# Antibody Fv variants against UPF0751 protein DSY4013

The target is UPF0751 protein DSY4013 from Desulfitobacterium hafniense.

Target sequence: MRIAIVGGQNHNQETYGKLLGKTGRVEIHFYDGIPKKHNKRNLEKLIKDVDLVIVILGACSHASMWDTKKAAKKCHKEVLFSRGIGISSIVKQIAGKLAYTA

Starting Fv, numbered sequentially along each chain: VH: QVQLVESGGGVVRPGRSLRLSCAASGFTFSDSDVNWVRQAPGKGLEWVAYIDDDGEHKYYRDSVKGRFTISRDDSKNTLYLQMNSLRTEDTAVYYCARDRKGDDDDSDDPDDRAVWGLGTTVTVSS VL: DIVMTQSPLSLSVTPGEPASISCRSSQSLLELSGKYELDWYLQKPGHSPQLLIYLASNRDSGVPDRFSGSGSGTEYTLKISRVEAEDVGVYYCMQDLRAEETFGQGTKLEIK

This is the structural model for those sequences.
């Protein structure tokens, strides 16, 4: 399962892999949530290739959140919003989603 | 056939205003991200302002914020730069420039290429 | 702002010989899809700028294959394998990572 985390830090990927490893193979892709010039097209490229998008509300700019929502809608991908910024809170949401979509 | 043509340059005194226009033809202007870039006599290139395809994002260099306004009218295929409170340091050739549509390593469509106009000259002097 | 620093600022080359221009950015130009938002432009005397290289290494349409770009992170290089008389002009690197684009100072290339 491929997951894009918007507003997360890339150095957390190994930690996500360890915490989620029991439920299956998970591939995590990060975007730091800081607006960049070509975000519209680059978010579409990223989101097209993932199964799930998670937006960390406390770690994502308002502009990046809107661009992510638009790209996900265009690509027909599900978006979850996380109010927690801690890794364990985000892992619980992912694990819950994996168990629900089995 | 893809073309950008600037107009509206001229000679003005400090504190006055000018409006630059950039007429686009030969491509779908409403799909394009566009910029104003200037070049003072004998100097390098200096970015001025940017507007994305739907006008949702506008950005300005710090030295022109509050004085210059970028806008677009997609029904007329035209980019504008409203320049207020002009200063002598605003003297330059002003280019409009279409960003390359940022496809990855696929460079096949000439309608996706970066395009620059020929420039229009703005001179601010007393 | 992202500062772009070119070297050399002036280059005098014998026709048929190679040329190399360096560009350094004050921060990484990596964007989220894994590419580097570094462009190279040529401004020939009396002309508007023309794009040569985009995303650090891709030649724009119609650009001769003697031009090549490379680099990553904060360091980039434009190479001309065999300089021709038509290559005379000023070369600029530009970061396109931020909407607030910034250019290098320019490198003037002349024929010896």
């Amino acid at each position: 399962m491929r997951i894009a985390i918007v507003g997360g830090q890339n150095h957390n990927q190994e930690t996500y892999g360890k915490l989620l490893g029991k439920t299956g193979r998970v591939e995590i892709h990060f975007y730091d949530g800081i607006p960049k010039k070509h975000n519209k097209r680059n978010l579409e490229k990223l989101i097209k290739d993932v199964d799930l998008v998670i937006v960390i509300l406390g770690a994502c700019s308002h502009a990046s959140m809107w661009d992510t929502k638009k790209a996900a809608k265009k690509c027909h991908k599900e978006v979850l919003f996380s109010r927690g910024i801690g890794i364990s809170s985000i892992v619980k949401q992912i694990a819950g989603k994996l168990a629900y979509t089995a | 056939q893809v073309q950008l043509v600037e107009s509206g340059g001229g000679v003005v005194r400090p504190g006055r205003s000018l409006r630059l226009s950039c007429a686009a033809s030969g491509f779908t202007f409403s799909d394009s991200d566009v910029n104003w870039v200037r070049q003072a006599p004998g100097k390098g290139l200096e970015w001025v302002a940017y507007i994305d395809d739907d006008g949702e994002h506008k950005y300005y260099r710090d030295s022109v914020k509050g004085r210059f306004t970028i806008s677009r009218d997609d029904s007329k295929n035209t980019l504008y730069l409203q320049m207020n409170s002009l200063r002598t340091e605003d003297t330059a050739v002003y280019y409009c420039a279409r960003d390359r549509k940022g496809d990855d390593d696929d460079s096949d469509d000439p309608d996706d290429r970066a395009v620059w106009g020929l420039g229009t000259t703005v001179t601010v002097s007393s | 702002d992202i500062v772009m620093t070119q070297s050399p600022l002036s280059l005098s080359v014998t026709p048929g010989e190679p040329a190399s221009i360096s560009c350094r950015s004050s921060q990484s130009l990596l964007e989220l899809s894994g590419k580097y938002e570094l462009d190279w432009y040529l401004q020939k005397p009396g002309h508007s700028p023309q794009l040569l290289i985009y995303l650090a290494s891709n030649r724009d349409s119609g650009v001769p294959d003697r031009f090549s770009g490379s680099g990553s992170g904060t360091e980039y290089t434009l190479k001309i394998s065999r300089v021709e008389a038509e290559d005379v002009g000023v070369y600029y690197c530009m970061q396109d990572l931020r909407a607030e684009e910034t250019f290098g100072q320019g490198t003037k290339l002349e024929i010896k």

All structures and outcomes here are computed predictions, and none has been confirmed by experiment.

## The CDR3 loops and the heavy-chain surface

The first candidate has glutamine in place of heavy-chain Gly102 (CDR-H3) and glutamate in place of light-chain Ala99 (CDR-L3). The starting Fv cannot be placed reliably on the target, so neither old residue has contacts to describe.

The pair ranks far better and becomes the reference, the design that further edits build on. Gln102 hydrogen-bonds to target Arg41 and Lys45 and rests against the arginine, while Glu99 only grazes target Lys37. The glutamine looks like the larger contributor, but this comparison cannot separate the edits.

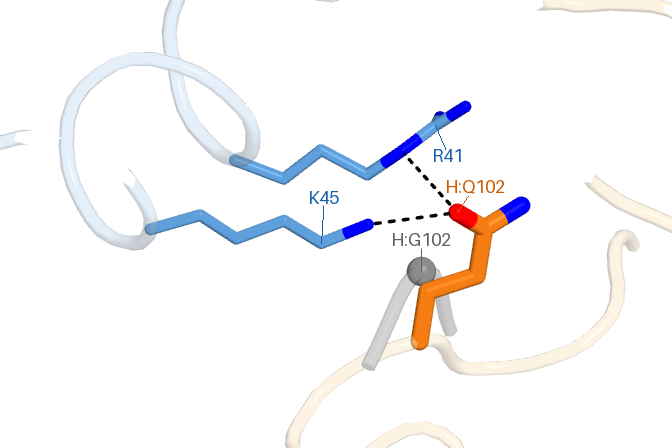
Glutamine (orange) in place of heavy-chain Gly102 (gray) near target Arg41 and Lys45 (blue), with the old binder laid onto the new pose. In every panel, a dashed line is a polar contact in that particular model; the text counts only contacts that most of the models share.

Next come glutamate in place of heavy-chain Asn35 (CDR-H1) and tryptophan in place of heavy-chain Glu56 (CDR-H2). Asn35 brushes target Lys37, and Glu56 forms a salt bridge with target Lys70.

This candidate ranks worse, and its position on the target becomes uncertain. Trading a salt bridge for a bulky ring could be responsible, as could putting a charge at position 35, which is usually partly buried in antibodies.

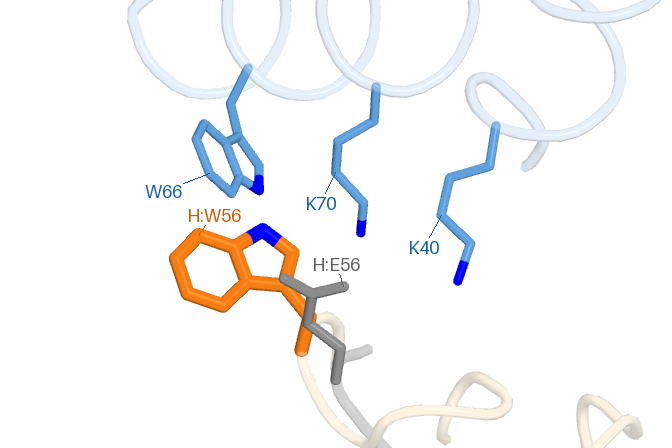
Tryptophan in place of heavy-chain Glu56, with target Lys40, Trp66 and Lys70.

In CDR-H3, another candidate puts tyrosine in place of heavy-chain Gln102 and tryptophan in place of heavy-chain Asp105. Gln102 hydrogen-bonds to target Arg41 and Lys45, whereas Asp105 has no consistent partner.

The combination is expected to hurt and is dropped. No dependable pose emerges, so the cause is open: it might be the lost hydrogen bonds, the added bulk, or less negative charge near a basic surface.

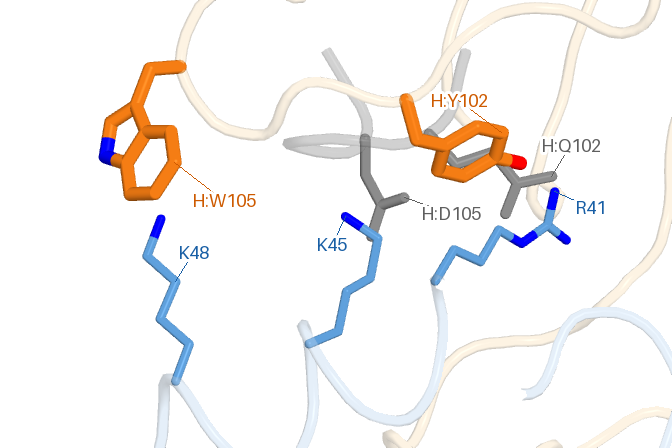
Tyrosine and tryptophan in place of heavy-chain Gln102 and Asp105, with target Arg41, Lys45 and Lys48.

## Around the target's basic side chains

In CDR-L3, tyrosine goes in place of light-chain Arg98, whose positive charge sits close to that of target Lys36.

The edit ranks slightly better and joins the reference. Tyr98 lies against Lys36, and neighboring light-chain Leu97 gains a hydrogen bond from its backbone to that of target Lys37. Relief of charge repulsion probably lets the loop settle against the target.

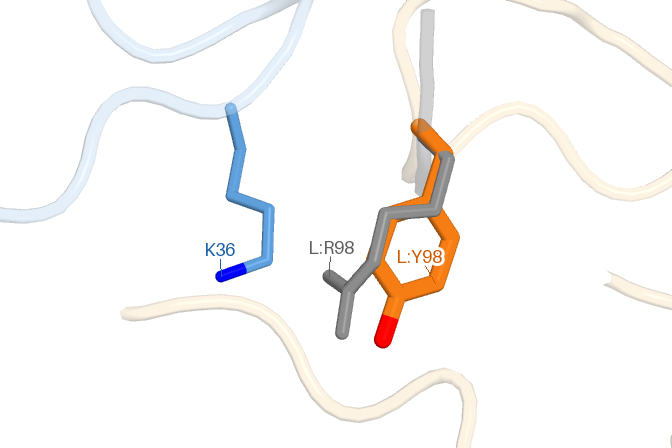
Tyrosine in place of light-chain Arg98, beside target Lys36.

The next edit is aspartate in place of heavy-chain Glu56, which pairs with target Lys70 but also lies near the like charge of target Asp67.

Predicted binding is about the same, so the reference keeps glutamate. Asp56 preserves the salt bridge and hydrogen-bonds to target Trp66, while heavy-chain Tyr50 loses contact with target His38. Either acid seems able to serve Lys70.

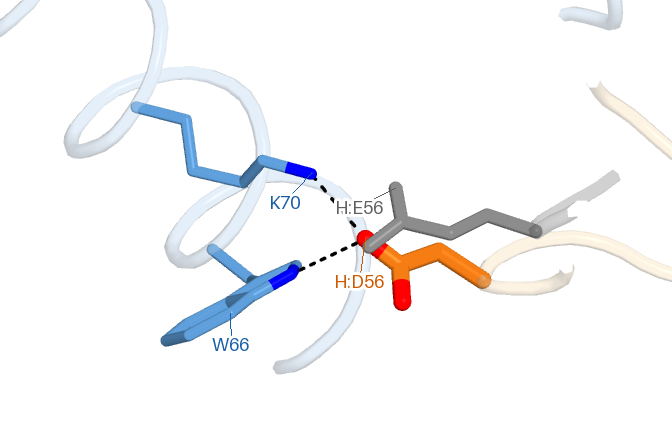
Aspartate in place of heavy-chain Glu56, with target Trp66 and Lys70.

Tyrosine in place of heavy-chain Gln102 now appears alone, replacing the amide that hydrogen-bonds to target Arg41 and Lys45.

It is predicted to weaken binding, and the reference stands. The ring still leans on Arg41, but the hydrogen bonds are gone, and light-chain Lys35 ends up near the like charge of target Lys45. In this pose, packing apparently does not make up for the amide's polar contacts.

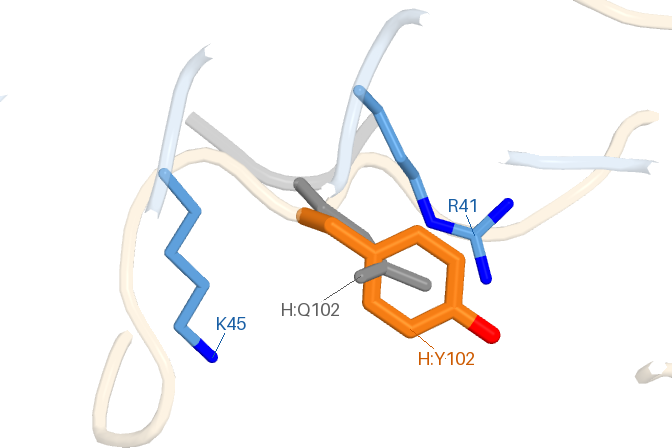
Tyrosine in place of heavy-chain Gln102, with target Arg41 and Lys45.

Back in CDR-L3, a candidate has glutamine in place of light-chain Glu101, which lies along target Lys37 and forms a salt bridge with it.

The ranking hardly moves, and the edit is not kept. Gln101 makes only glancing contact with Lys37, and heavy-chain Gln102 loses its hydrogen bond to target Arg41. Light-chain Leu32 gains contact with target Asn39, but the contacts do not clearly explain why the losses cost so little.

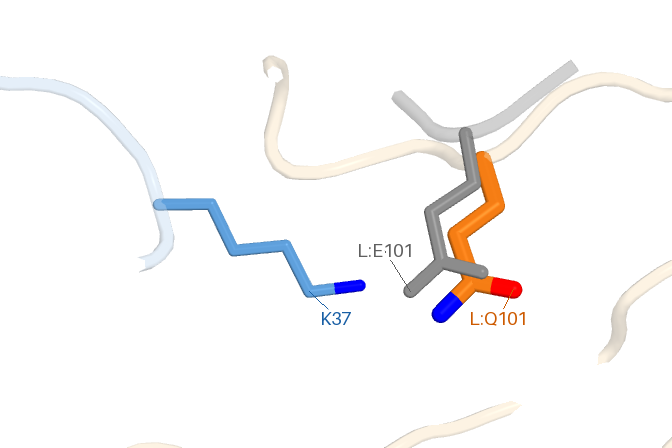
Glutamine in place of light-chain Glu101, beside target Lys37.

## The loops facing target His38, Arg41 and Asn42

One candidate combines aspartate in place of heavy-chain Glu56, tyrosine in place of heavy-chain Gln102 and tyrosine in place of light-chain Glu37 (CDR-L1). In the reference, Glu56 pairs with target Lys70, and Gln102 engages target Arg41 and Lys45. Glu37 forms a salt bridge with that same arginine and hydrogen-bonds to target Asn42.

Together they are predicted to strengthen binding, and all three enter the reference. The pose shifts: both tyrosines sit against target His38, Tyr37 keeps the bond to Asn42, and Asp56 holds Lys70. Heavy-chain Asp33 and Asp53 now form salt bridges with target Arg41, and heavy-chain Asp99 with target Lys37, although heavy-chain Tyr50 and Tyr59 give up some packing.

Alone, the aspartate is neutral and Tyr102 ranks worse, so context evidently matters. Removing Glu37 may free Arg41 for the heavy-chain acids, but that edit is not isolated, and the credit belongs to the combination.

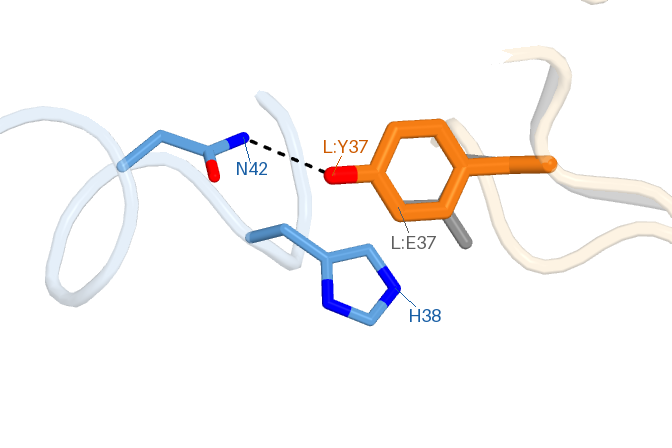
Tyrosine in place of light-chain Glu37 near target His38 and Asn42, with the old binder laid onto the new pose.

In CDR-H1, threonine goes in place of heavy-chain Asp33, a salt-bridge partner of target Arg41.

This is expected to hurt, so aspartate stays. Thr33 merely skims target Lys37. Arg41 also loses heavy-chain Asp53 and contacts heavy-chain Tyr102 and light-chain Tyr37 instead. The aspartates seem to hold the arginine cooperatively, with neutral partners a poorer substitute.

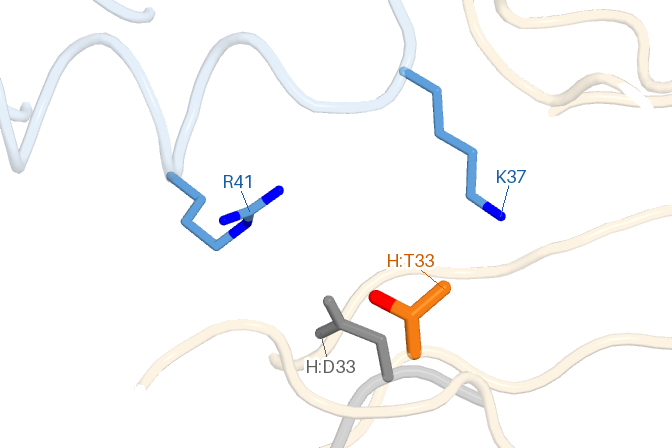
Threonine in place of heavy-chain Asp33, with target Lys37 and Arg41.

The following candidate carries aspartate in place of light-chain Ser33, a CDR-L1 residue in faint contact with target Asn42.

It ranks worse and is set aside. The new aspartate scarcely reaches target Arg41 and Asn42, yet the arginine again trades heavy-chain Asp33 and Asp53 for the tyrosines. A competing charge may draw it away from its partners, so a basic target need not reward every added acid.

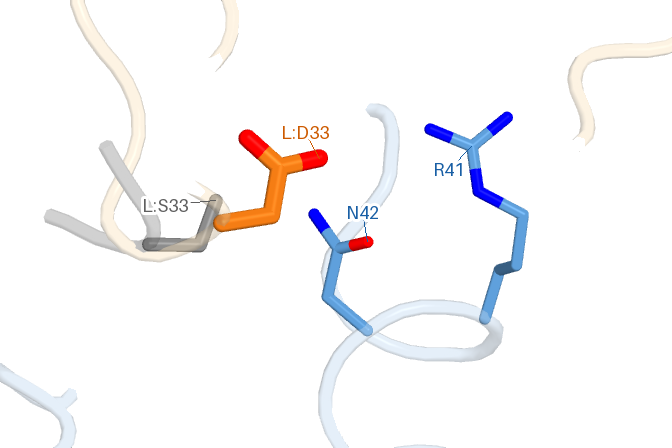
Aspartate in place of light-chain Ser33, with target Arg41 and Asn42.

## The light chain along target Phe30 to Lys37

Next are phenylalanine in place of heavy-chain Tyr102, which rests on target His38, and aspartate in place of light-chain Glu31 (CDR-L1). Glu31 hydrogen-bonds to target Tyr31 and Asn42, lies against target Tyr31 and Lys36, and forms a salt bridge with that lysine, close to the like charge of target Asp32.

The candidate ranks about level with the reference and does not replace it. Phe102 still meets His38, and the shorter acid retains the hydrogen bonds and salt bridge. This suggests that neither the hydroxyl at 102 nor the extra length at 31 is essential.

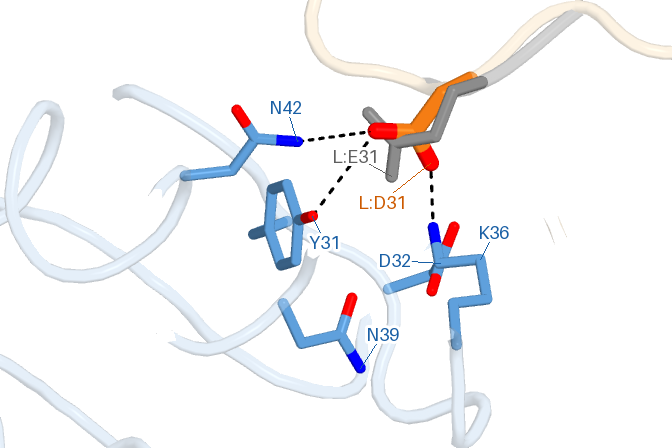
Aspartate in place of light-chain Glu31, with target Tyr31, Asp32, Lys36, Asn39 and Asn42.

One position along, serine goes in place of light-chain Leu32, which lies across target Phe30, Tyr31 and Asp32.

The edit is expected to help slightly and is carried forward. Ser32 stays against Tyr31 and hydrogen-bonds to both the backbone and side chain of Asp32. Meanwhile, light-chain Glu99 takes over from Tyr98 against target Lys36. A small hydroxyl probably suits this polar end of a strand better than a hydrocarbon does.

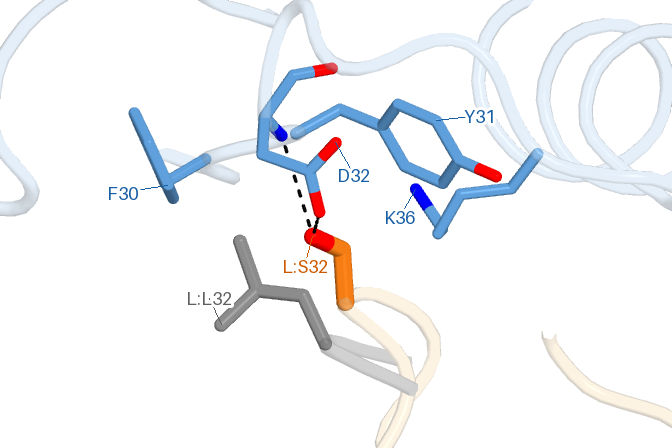
Serine in place of light-chain Leu32, with target Phe30, Tyr31, Asp32 and Lys36.

Alanine in place of light-chain Glu99 restores the starting residue, removing a side chain that rests on target Pro35 and Lys36.

Predicted binding is essentially unchanged, and the reference keeps glutamate. Ala99 contacts target Lys37, light-chain Tyr98 returns to Lys36, and heavy-chain Asp104 gains a salt bridge with target Lys45. The glutamate appears dispensable in this pose, perhaps because other residues compensate.

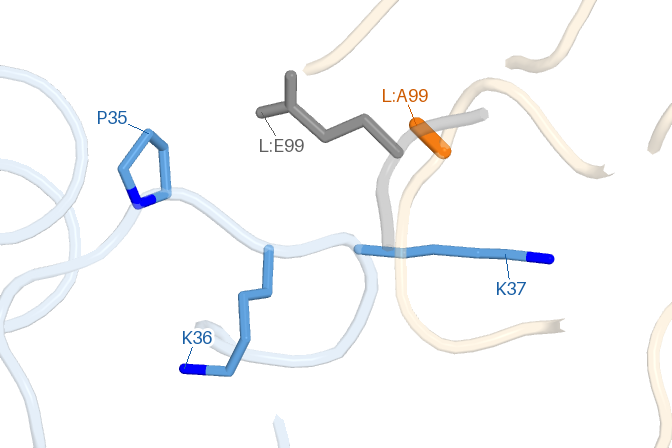
Alanine in place of light-chain Glu99, with target Pro35, Lys36 and Lys37.

## CDR-H2 and CDR-L1

Another candidate has tyrosine in place of heavy-chain Asp52, tyrosine in place of light-chain Ser33 and serine in place of light-chain Tyr37. Asp52 forms a salt bridge with target Lys40, and Ser33 just reaches target Tyr31 and Asn42. Tyr37 sits against target His38 and hydrogen-bonds to Asn42.

The set ranks far worse and is discarded. In a shifted pose, Tyr52 nestles among target Lys40, Ala63, Trp66 and Asp67, Tyr33 meets target Asn42 and Lys45, and Ser37 hardly reaches His38. Heavy-chain Asp33 and Asp53 lose target Arg41, and heavy-chain Asp54 loses Lys40. New salt bridges form, including heavy-chain Asp31 with target Lys70, but they and the added packing apparently cannot replace the old network. No single edit can be blamed.

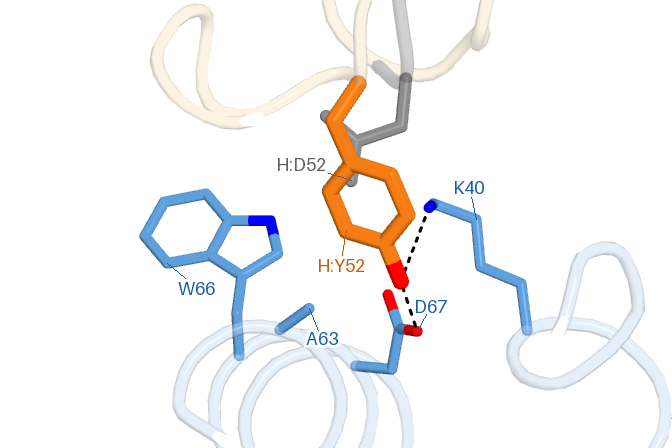
Tyrosine in place of heavy-chain Asp52 near target Lys40, Ala63, Trp66 and Asp67, with the old binder laid onto the new pose.

## The whole interface

The best-ranked design differs from the start by heavy-chain Asp56 and Tyr102 and light-chain Ser32, Tyr37, Tyr98 and Glu99. It ranks far better than the start, and its interface is predicted with moderate confidence.

Its sequence: VH: QVQLVESGGGVVRPGRSLRLSCAASGFTFSDSDVNWVRQAPGKGLEWVAYIDDDGDHKYYRDSVKGRFTISRDDSKNTLYLQMNSLRTEDTAVYYCARDRKYDDDDSDDPDDRAVWGLGTTVTVSS VL: DIVMTQSPLSLSVTPGEPASISCRSSQSLLESSGKYYLDWYLQKPGHSPQLLIYLASNRDSGVPDRFSGSGSGTEYTLKISRVEAEDVGVYYCMQDLYEEETFGQGTKLEIK

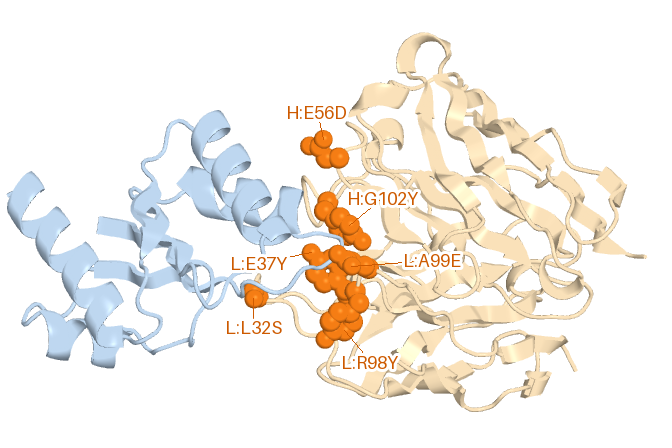
The final complex, with the target pale blue, the binder pale orange and side chains that differ from the start as orange spheres.

The predictions favor well-placed acids against this basic site. On the heavy chain, Asp33 and Asp53 hold target Arg41, Asp52 through Asp54 surround target Lys40, and an acid at 56 meets target Lys70. Heavy-chain Asp99 and light-chain Asp96 and Glu101 share target Lys37, while an acid at light-chain 31 pairs with target Lys36. Several of these are never varied, so their importance rests on modelled contacts alone.

Around target His38, the predictions favor aromatic rings at heavy-chain 102 and light-chain 37, introduced together. They lean slightly toward a small hydrogen-bonding residue at light-chain 32 and an uncharged one such as tyrosine at light-chain 98, while light-chain 99 accepts alanine or glutamate.

They argue against a positive charge beside target Lys36, an acid at light-chain 33, and combinations that swap the CDR-H2 acids for large rings. Above all, they favor preserving the heavy-chain salt bridges to target Arg41: once these form, every candidate that loses them ranks worse.